# Editing a minibinder against alpha-amylase

The target is alpha-amylase from Protostomia, possibly a single domain of it.

Target sequence: MFRLILCLTAVVTLALAYKNPHYASGRTTMVHLFEWKWDDIASECERFLGPRGYGGIQISPPNENLAIWSRQRPWWERYQPISYRLVTRSGNEQQFANMVRRCNAAGVRIYVDAIINHMTGTWNENTGTGGSTANFGNWHYPGVPYGRNDFNWPQCVIQNHDYGCCADRVRNCELSGLKDLNQGTEYVRQMIVNYMNHLIGLGVAGFRY

Starting minibinder, 73 residues: MRRRRRRVIIFEFNKDDIEEGKRFAKDLMKYRGVDLRFDDDDDDLTAYVEGNADVYIFKDDDGNYYLVIIVYE

Folding the sequences together gives this model.
């Protein structure tokens, strides 16, 4: 029993250490192919980056984000996660896995922009790039799932002398910013680790935070 | 004429190896039909492009450079 427990702990530790980025020999500069489709990145790895000895690229966040139509689908919508499913305007999970495999075969490592500290703000839109919905008033992200207990309360200064201040101030803090994940809970950490381990299982070399 | 395909490419230069960063960026951009040139006589790095592209360069507080190139296709 002790040796089995130590082996599982050692495997998890080695997996976390393996997540640290390493460039291929002689390759030191990072390039970000900003908002590229996965199929286009795969072709770039094979036709140019690999043959020229460039060892690593950063990609846009691969997980489902809120589609913000009122702002004409801006680039920054990708930094408002609605689930960890691999469906964005860059492509689906099959296309993502194919891109990672082809880039690795060409000697080009993939580094993911990992958005793990928050979900969305509050918007009239409520549907992500893969069809997941959310209820922002209830802090409910069924695509994960996350609920209200998975988030930090907004930090507000509450004074004892104000009859209505606590409820109003808490609500104002929630409405003004991105919904901050409580990484202090085991559940939130487990969901994040599952997401990152899924990406590592597909061959991702590391993460940018 | 209505829709222009554009590619955005961002280079992050290691502050301790800027010459490798310049070489890499020039090579990738030349492959895409864009001539990229730098001027770094002073303490700052500036960048210029010839071709169907725009370039922007930023320096962070740690002295690292970020080069943003928009290539129009």
């Amino acid at each position: 029993m002790f040796r089995l427990i130590l082996c599982l702990t050692a495997v998890v530790t080695l997996a976390l250490a393996y997540k640290n980025p390493h460039y291929a020999s002689g390759r030191t500069t990072m390039v970000h192919l900003f908002e590229w489709k996965w199929d286009d990145i795969a072709s770039e790895c094979e036709r140019f980056l690999g043959p020229r000895g460039y060892g690593g690229i950063q990609i846009s966040p691969p997980n489902e984000n809120l589609a913000i139509w009122s702002r004409q689908r801006p680039w920054w919508e990708r930094y408002q996660p609605i689930s960890y499913r691999l469906v964005t305007r860059s492509g689906n999970e099959q296309q993502f896995a194919n891109m990672v495999r082809r880039c690795n075969a060409a000697g080009v490592r993939i580094y993911v922009d990992a958005i793990i500290n928050h979900m969305t703000g509050t918007w009239n839109e409520n549907t992500g790039t893969g069809g997941s919905t959310a209820n922002f008033g209830n802090w409910h992200y069924p695509g994960v799932p996350y609920g209200r207990n998975d988030f930090n309360w907004p930090q507000c200064v509450i004074q004892n002398h104000d009859y209505g201040c606590c409820a109003d101030r808490v609500r104002n803090c929630e409405l003004s910013g991105l919904k901050d994940l409580n990484q202090g809970t085991e559940y939130v950490r487990q969901m994040i680790v599952n997401y990152m381990n899924h990406l590592i299982g597909l061959g991702v070399a590391g993460f940018r935070y | 004429m209505r829709r222009r395909r554009r590619r955005v490419i961002i280079f992050e230069f290691n502050k301790d190896d800027i010459e490798e960063g310049k070489r890499f960026a020039k090579d990738l951009m030349k492959y895409r039909g864009v001539d990229l040139r730098f001027d770094d006589d002073d303490d700052d790095l500036t960048a210029y492009v010839e071709g169907n592209a725009d370039v922007y360069i930023f320096k962070d507080d740690d002295g690292n450079y970020y080069l943003v190139i928009i290539v129009y296709e």

All structures and outcomes here are model-based predictions, and none has been tested experimentally.

## 1. R6E/Y65W

Does R6E/Y65W strengthen the binder's predicted hold on the target?

Result: Yes, predicted binding is stronger than in the starting design. Binder position 6 lies in the first strand and position 65 in the fifth. One edit reverses a charge and the other enlarges an aromatic ring, but neither residue keeps a steady contact with the target before or after, so the contacts do not explain the gain. Both edits carry forward into the baseline, the best design so far.

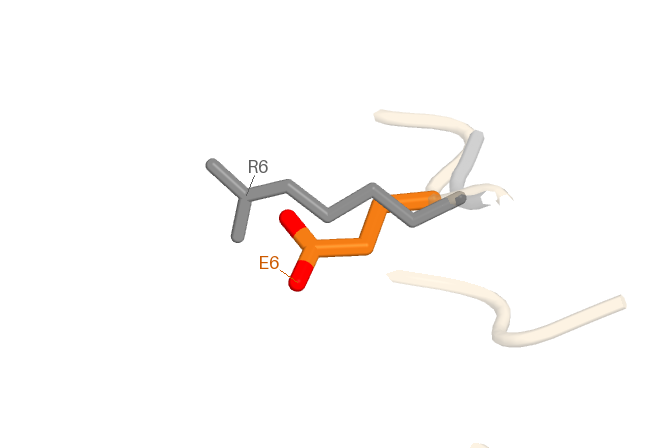
R6E, with the old side chain gray and the new one orange; target residues, blue in close-ups, are too distant to appear here. Throughout, dashed lines are the polar contacts of just the one model drawn; some don't hold up in repeat predictions, and the text doesn't count them.

## 2. E12P

Is E12P harmful or helpful?

Result: Harmful, the prediction suggests. In the binder's first strand, E12 makes a backbone hydrogen bond with target M30 and a salt bridge with target R208. Proline has neither a backbone NH nor a charge, and it merely rests against M30. The binder also shifts, its F11 and F13 leaving target T29 and its N14 leaving target T28. Proline probably unfastens this end of the strand, and the edit is dropped.

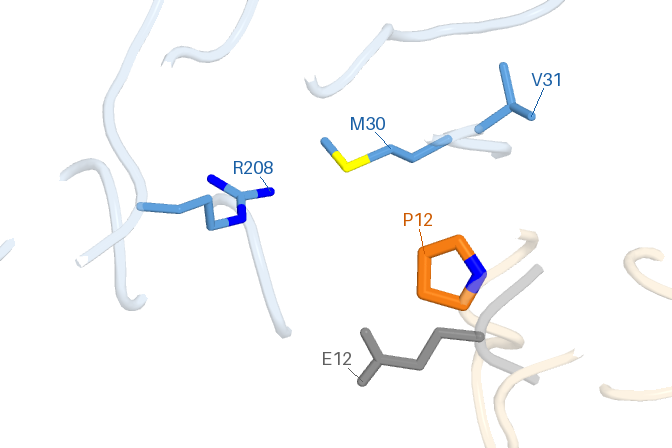
E12P beside target M30, V31 and R208.

## 3. L28Y

In predicted binding, is the L28Y candidate an improvement or a regression over the baseline?

Result: An improvement. From the binder's first helix, L28 touches only target F48. Tyrosine keeps that contact, reaches target V31, L33 and E44, and hydrogen-bonds to E44. Its large ring and polar tip seem to suit a hydrophobic patch with an acidic rim, outweighing a lost hydrogen bond between binder E20 and target T29. L28Y joins the baseline.

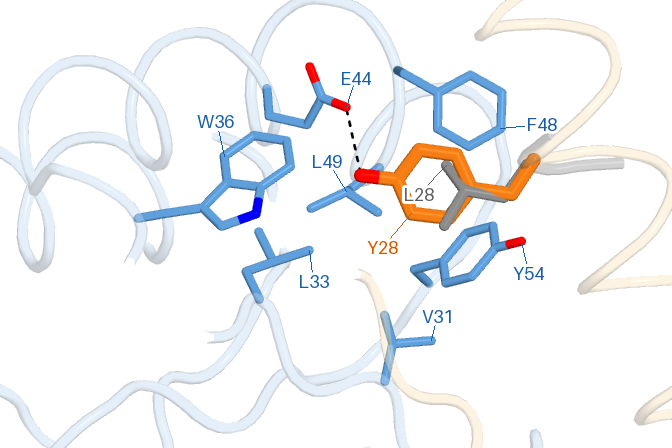
L28Y among target V31, L33, W36, E44 and F48.

## 4. F11N/D27Y

Does F11N/D27Y tighten the modelled grip on the target?

Result: No, predicted binding gets far weaker. In the baseline, the binder's strand residue F11 lies against target V31, while its helix residue D27 touches target F48 and pairs with target R52. The candidate cannot be placed reliably on the target, so its contacts are unknown. Losing a hydrophobic ring, replacing an acid with a bulky aromatic, or both could be responsible. Neither edit is kept.

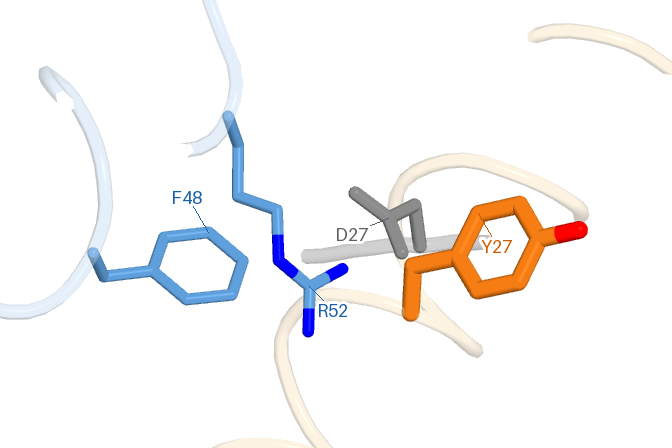
D27Y with target F48 and R52.

## 5. Y31R

Is Y31R expected to harm or help?

Result: It appears to do great harm. Y31, in the binder's first helix, sits against target E44 and F48. Arginine might look like a partner for E44, yet it retains only the F48 contact. The binder shifts, and although its E20 regains the hydrogen bond to target T29, its Y28 loses target V31 and L33. The ring at 31 may help seat the helix, and it stays in the baseline.

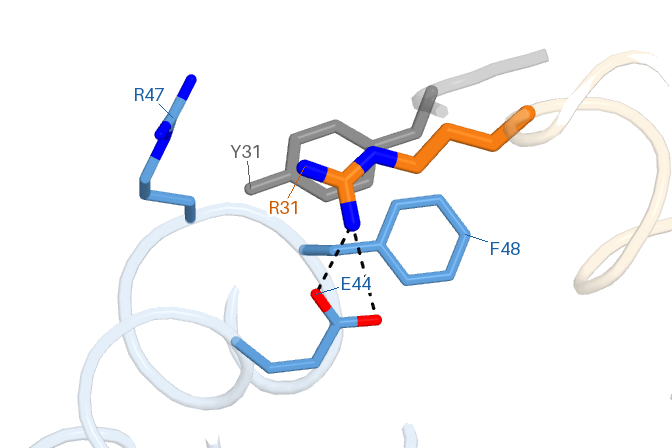
Y31R near target E44, R47 and F48.

## 6. I10S/F11H

Is the I10S/F11H candidate a step forward or back in computed binding?

Result: A large step back. In the binder's first strand, I10 pairs its backbone with target H32 and leans on H32 and F34, while F11 covers target V31. With two more polar side chains, no dependable bound arrangement emerges. Lost hydrophobic contact is a plausible cause, though the blame cannot be divided between the edits. Both are discarded.

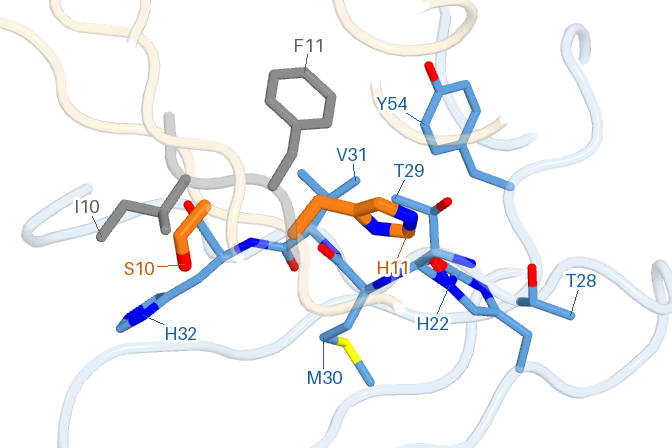
I10S/F11H laid onto the baseline's pose, with target residues including M30, V31 and H32.

## 7. R7Y

Does R7Y strengthen predicted binding?

Result: No, it stays roughly where it was. The binder's strand residue R7 contacts target W36 and D40, forming a salt bridge with the latter. Tyrosine keeps only W36, while binder E20 recovers its hydrogen bond to target T29. The salt bridge looks dispensable, but without a gain the baseline keeps R7.

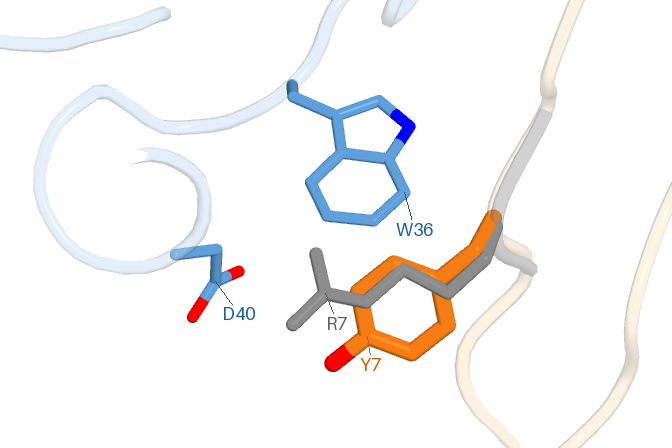
R7Y by target W36 and D40, with the old binder laid onto the new pose.

## 8. V8I/N14T

Is V8I/N14T harmful or helpful in the prediction?

Result: Neither, apparently. The binder's strand residue V8 hydrogen-bonds through its backbone to target F34 and W36 and rests on F34. Isoleucine preserves all this and also reaches target C7. In the following binder loop, threonine at 14 touches target T28 as asparagine does. These conservative edits leave the existing contacts intact, and neither is adopted.

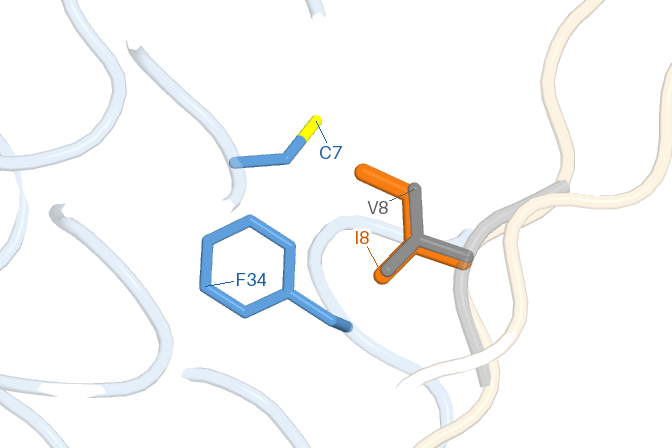
V8I by target C7 and F34, with the old binder laid onto the new pose.

## 9. E6R/R7P

For modelled binding, is E6R/R7P an improvement or a regression?

Result: Neither; it performs on par with the baseline. Binder position 6, back to its original arginine, still has no lasting target contact. Next along the strand, proline gives up target D40 but stays against W36, and binder E20 again bonds to target T29. The tolerated reversal hints that R6E is not essential to the first candidate's gain, although R7P clouds the comparison. The baseline is unchanged.

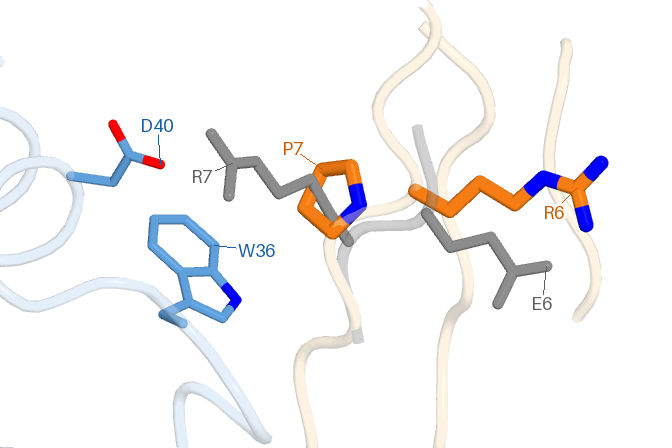
E6R/R7P with target W36 and D40.

## 10. V8A/E12S

Does V8A/E12S give the binder a firmer predicted hold?

Result: No, the computed hold is much weaker. Both strand positions keep their backbone hydrogen bonds, and the smaller A8 still touches target F34. S12 loses the salt bridge to target R208 and hydrogen-bonds to target Y23 instead. New contacts from binder I10, D17 and Y56 to target L14, T28 and L8, respectively, do not compensate. The missing charge pair, thinner packing at 8, or both may account for the drop. The edits are set aside.

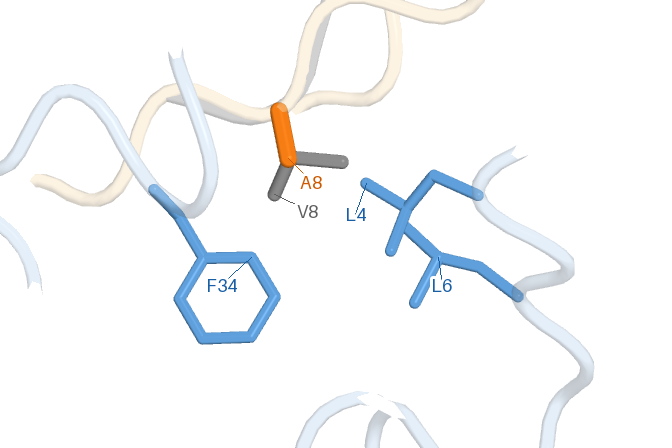
V8A by target L4, L6 and F34, with the old binder laid onto the new pose.

## 11. R32G

Is R32G predicted to be harmful or helpful?

Result: Very harmful, apparently. R32, in the binder's first helix, forms a salt bridge with target E44, whereas glycine makes no stable contact. Binder Y28 also loses target V31 and L33, though binder E20 regains its bond to target T29. Besides removing the charge, flexible glycine may loosen the helix that presents Y28. The baseline retains R32.

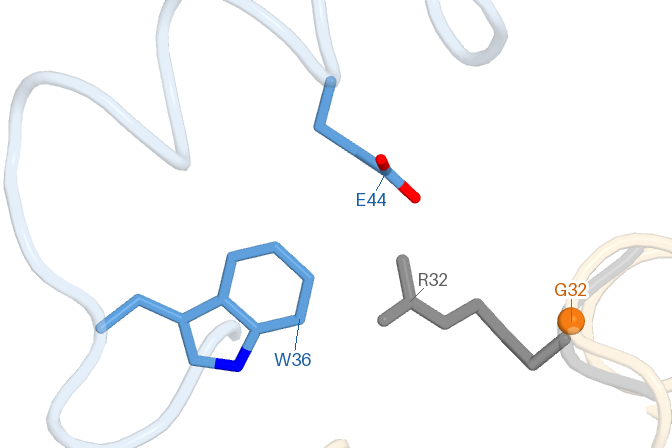
R32G near target W36 and E44.

## 12. F24E

Does the F24E candidate improve on the baseline's predicted binding or fall behind it?

Result: Neither; the two are about level. The binder's helix residue F24 lies against target Y54. Glutamate instead contacts target R27 with a salt bridge, hydrogen-bonds to target T29, and makes a backbone-mediated hydrogen bond with Y54. These polar links may repay the loss of the ring. The edit is not carried forward.

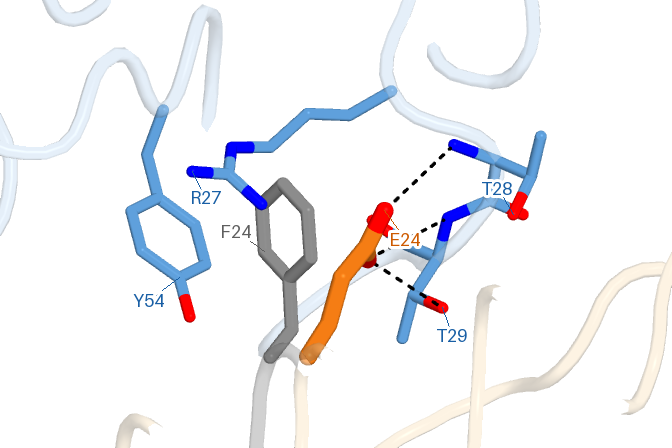
F24E among target R27, T28, T29 and Y54.

## 13. R7V

Does R7V strengthen the computed interaction?

Result: No, it remains about the same. Like tyrosine and proline at this binder strand position, valine keeps target W36 and lets go of target D40. Such different replacements suggest that touching W36 is enough here. R7 stays.

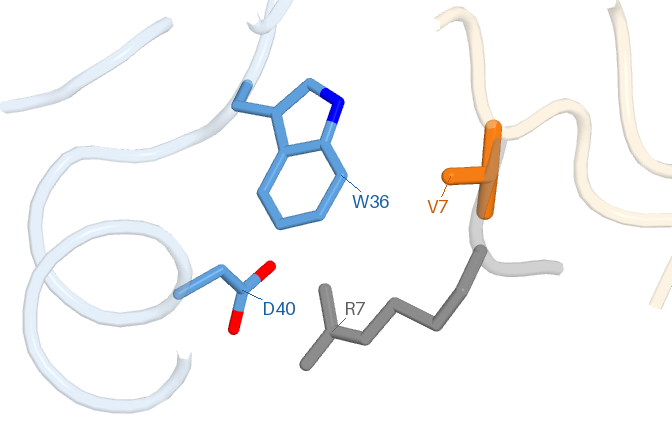
R7V beside target W36 and D40.

## 14. R7Y/N14G

Is R7Y/N14G harmful or helpful to predicted binding?

Result: Harmful, it seems. Binder Y7 again holds target W36 without D40, while glycine at loop position 14 no longer rests on target T28. Since R7Y alone is neutral, N14G is the likely cause, at least in this pairing. Asparagine and threonine both reach T28, so the loop may need that contact or may suffer from glycine's flexibility. The pair is dropped.

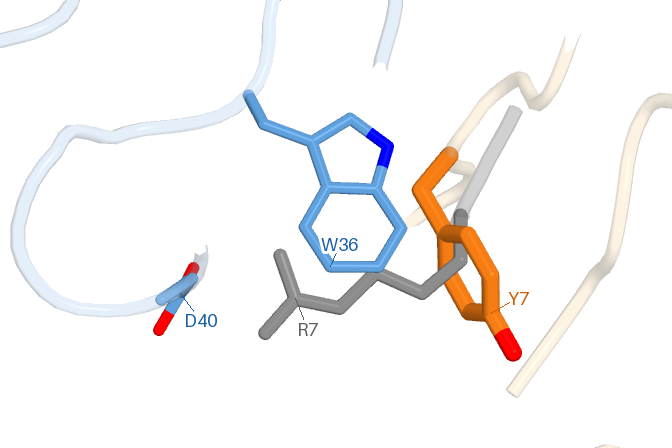
The R7Y edit of this pair, with target W36 and D40.

## 15. D27Q

Is D27Q an improvement or a regression in expected binding?

Result: Neither; it roughly matches the baseline. This binder helix position trades its contact with target F48 and its salt bridge to target R52 for packing and a hydrogen bond with target Y54. The acid appears replaceable, which casts some suspicion on F11N in candidate 4, though tyrosine at 27 could behave quite differently from glutamine. D27 remains.

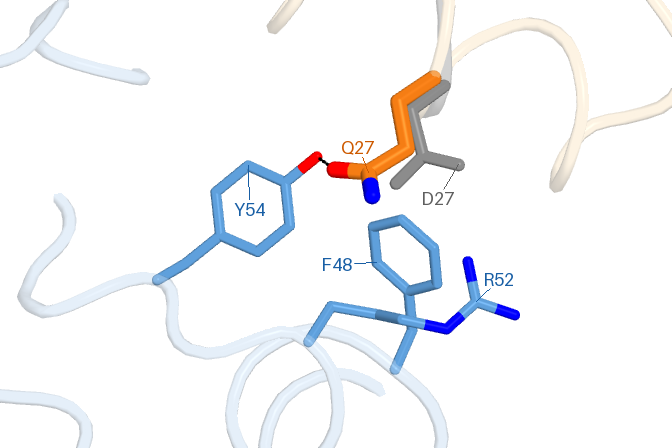
D27Q near target F48, R52 and Y54.

## 16. F24L

Does F24L strengthen the binder's modelled hold?

Result: No, predicted binding is about unchanged. Leucine maintains this helix position's contact with target Y54 and adds target T29. Together with F24E, this suggests that binder position 24 does not need an aromatic ring. The baseline stands.

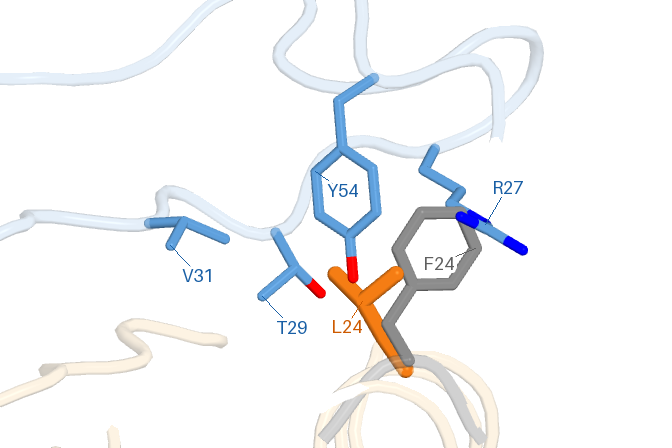
F24L among target R27, T29, V31 and Y54.

## What this target wants from a binder

The best design is candidate 3, carrying R6E/L28Y/Y65W. It is predicted to bind far better than the starting design, with a confidently modelled interface.

Final sequence: MRRRRERVIIFEFNKDDIEEGKRFAKDYMKYRGVDLRFDDDDDDLTAYVEGNADVYIFKDDDGNWYLVIIVYE

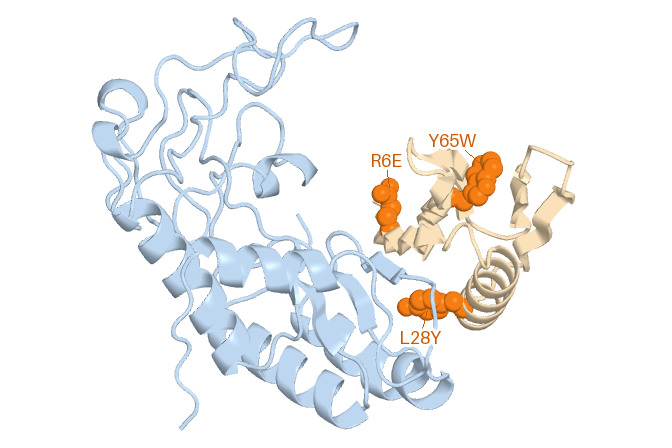
The final complex, with the target pale blue, the binder pale orange and the side chains changed by R6E/L28Y/Y65W as orange spheres.

The predictions favor a binder strand whose positions 8, 10 and 12 pair backbones with target F34, H32 and M30. They prefer hydrophobic side chains from 8 through 11 and glutamate at 12, facing target R208, although most of that evidence comes from paired edits. Asparagine or threonine at binder position 14 keeps the adjoining loop on target T28.

On the binder's helix, they favor tyrosine at 28 to span target V31, L33, E44 and F48, supported by tyrosine at 31 and by arginine at 32, which pairs with E44. Binder positions 7, 24 and 27 are more permissive: the tolerated replacements all touch target W36 from position 7, or target Y54 from the other two.

The changes to avoid, by these predictions, are proline at binder position 12, glycine at 14 or 32, arginine at 31, and combinations that shrink the strand's hydrophobic side chains or make them polar.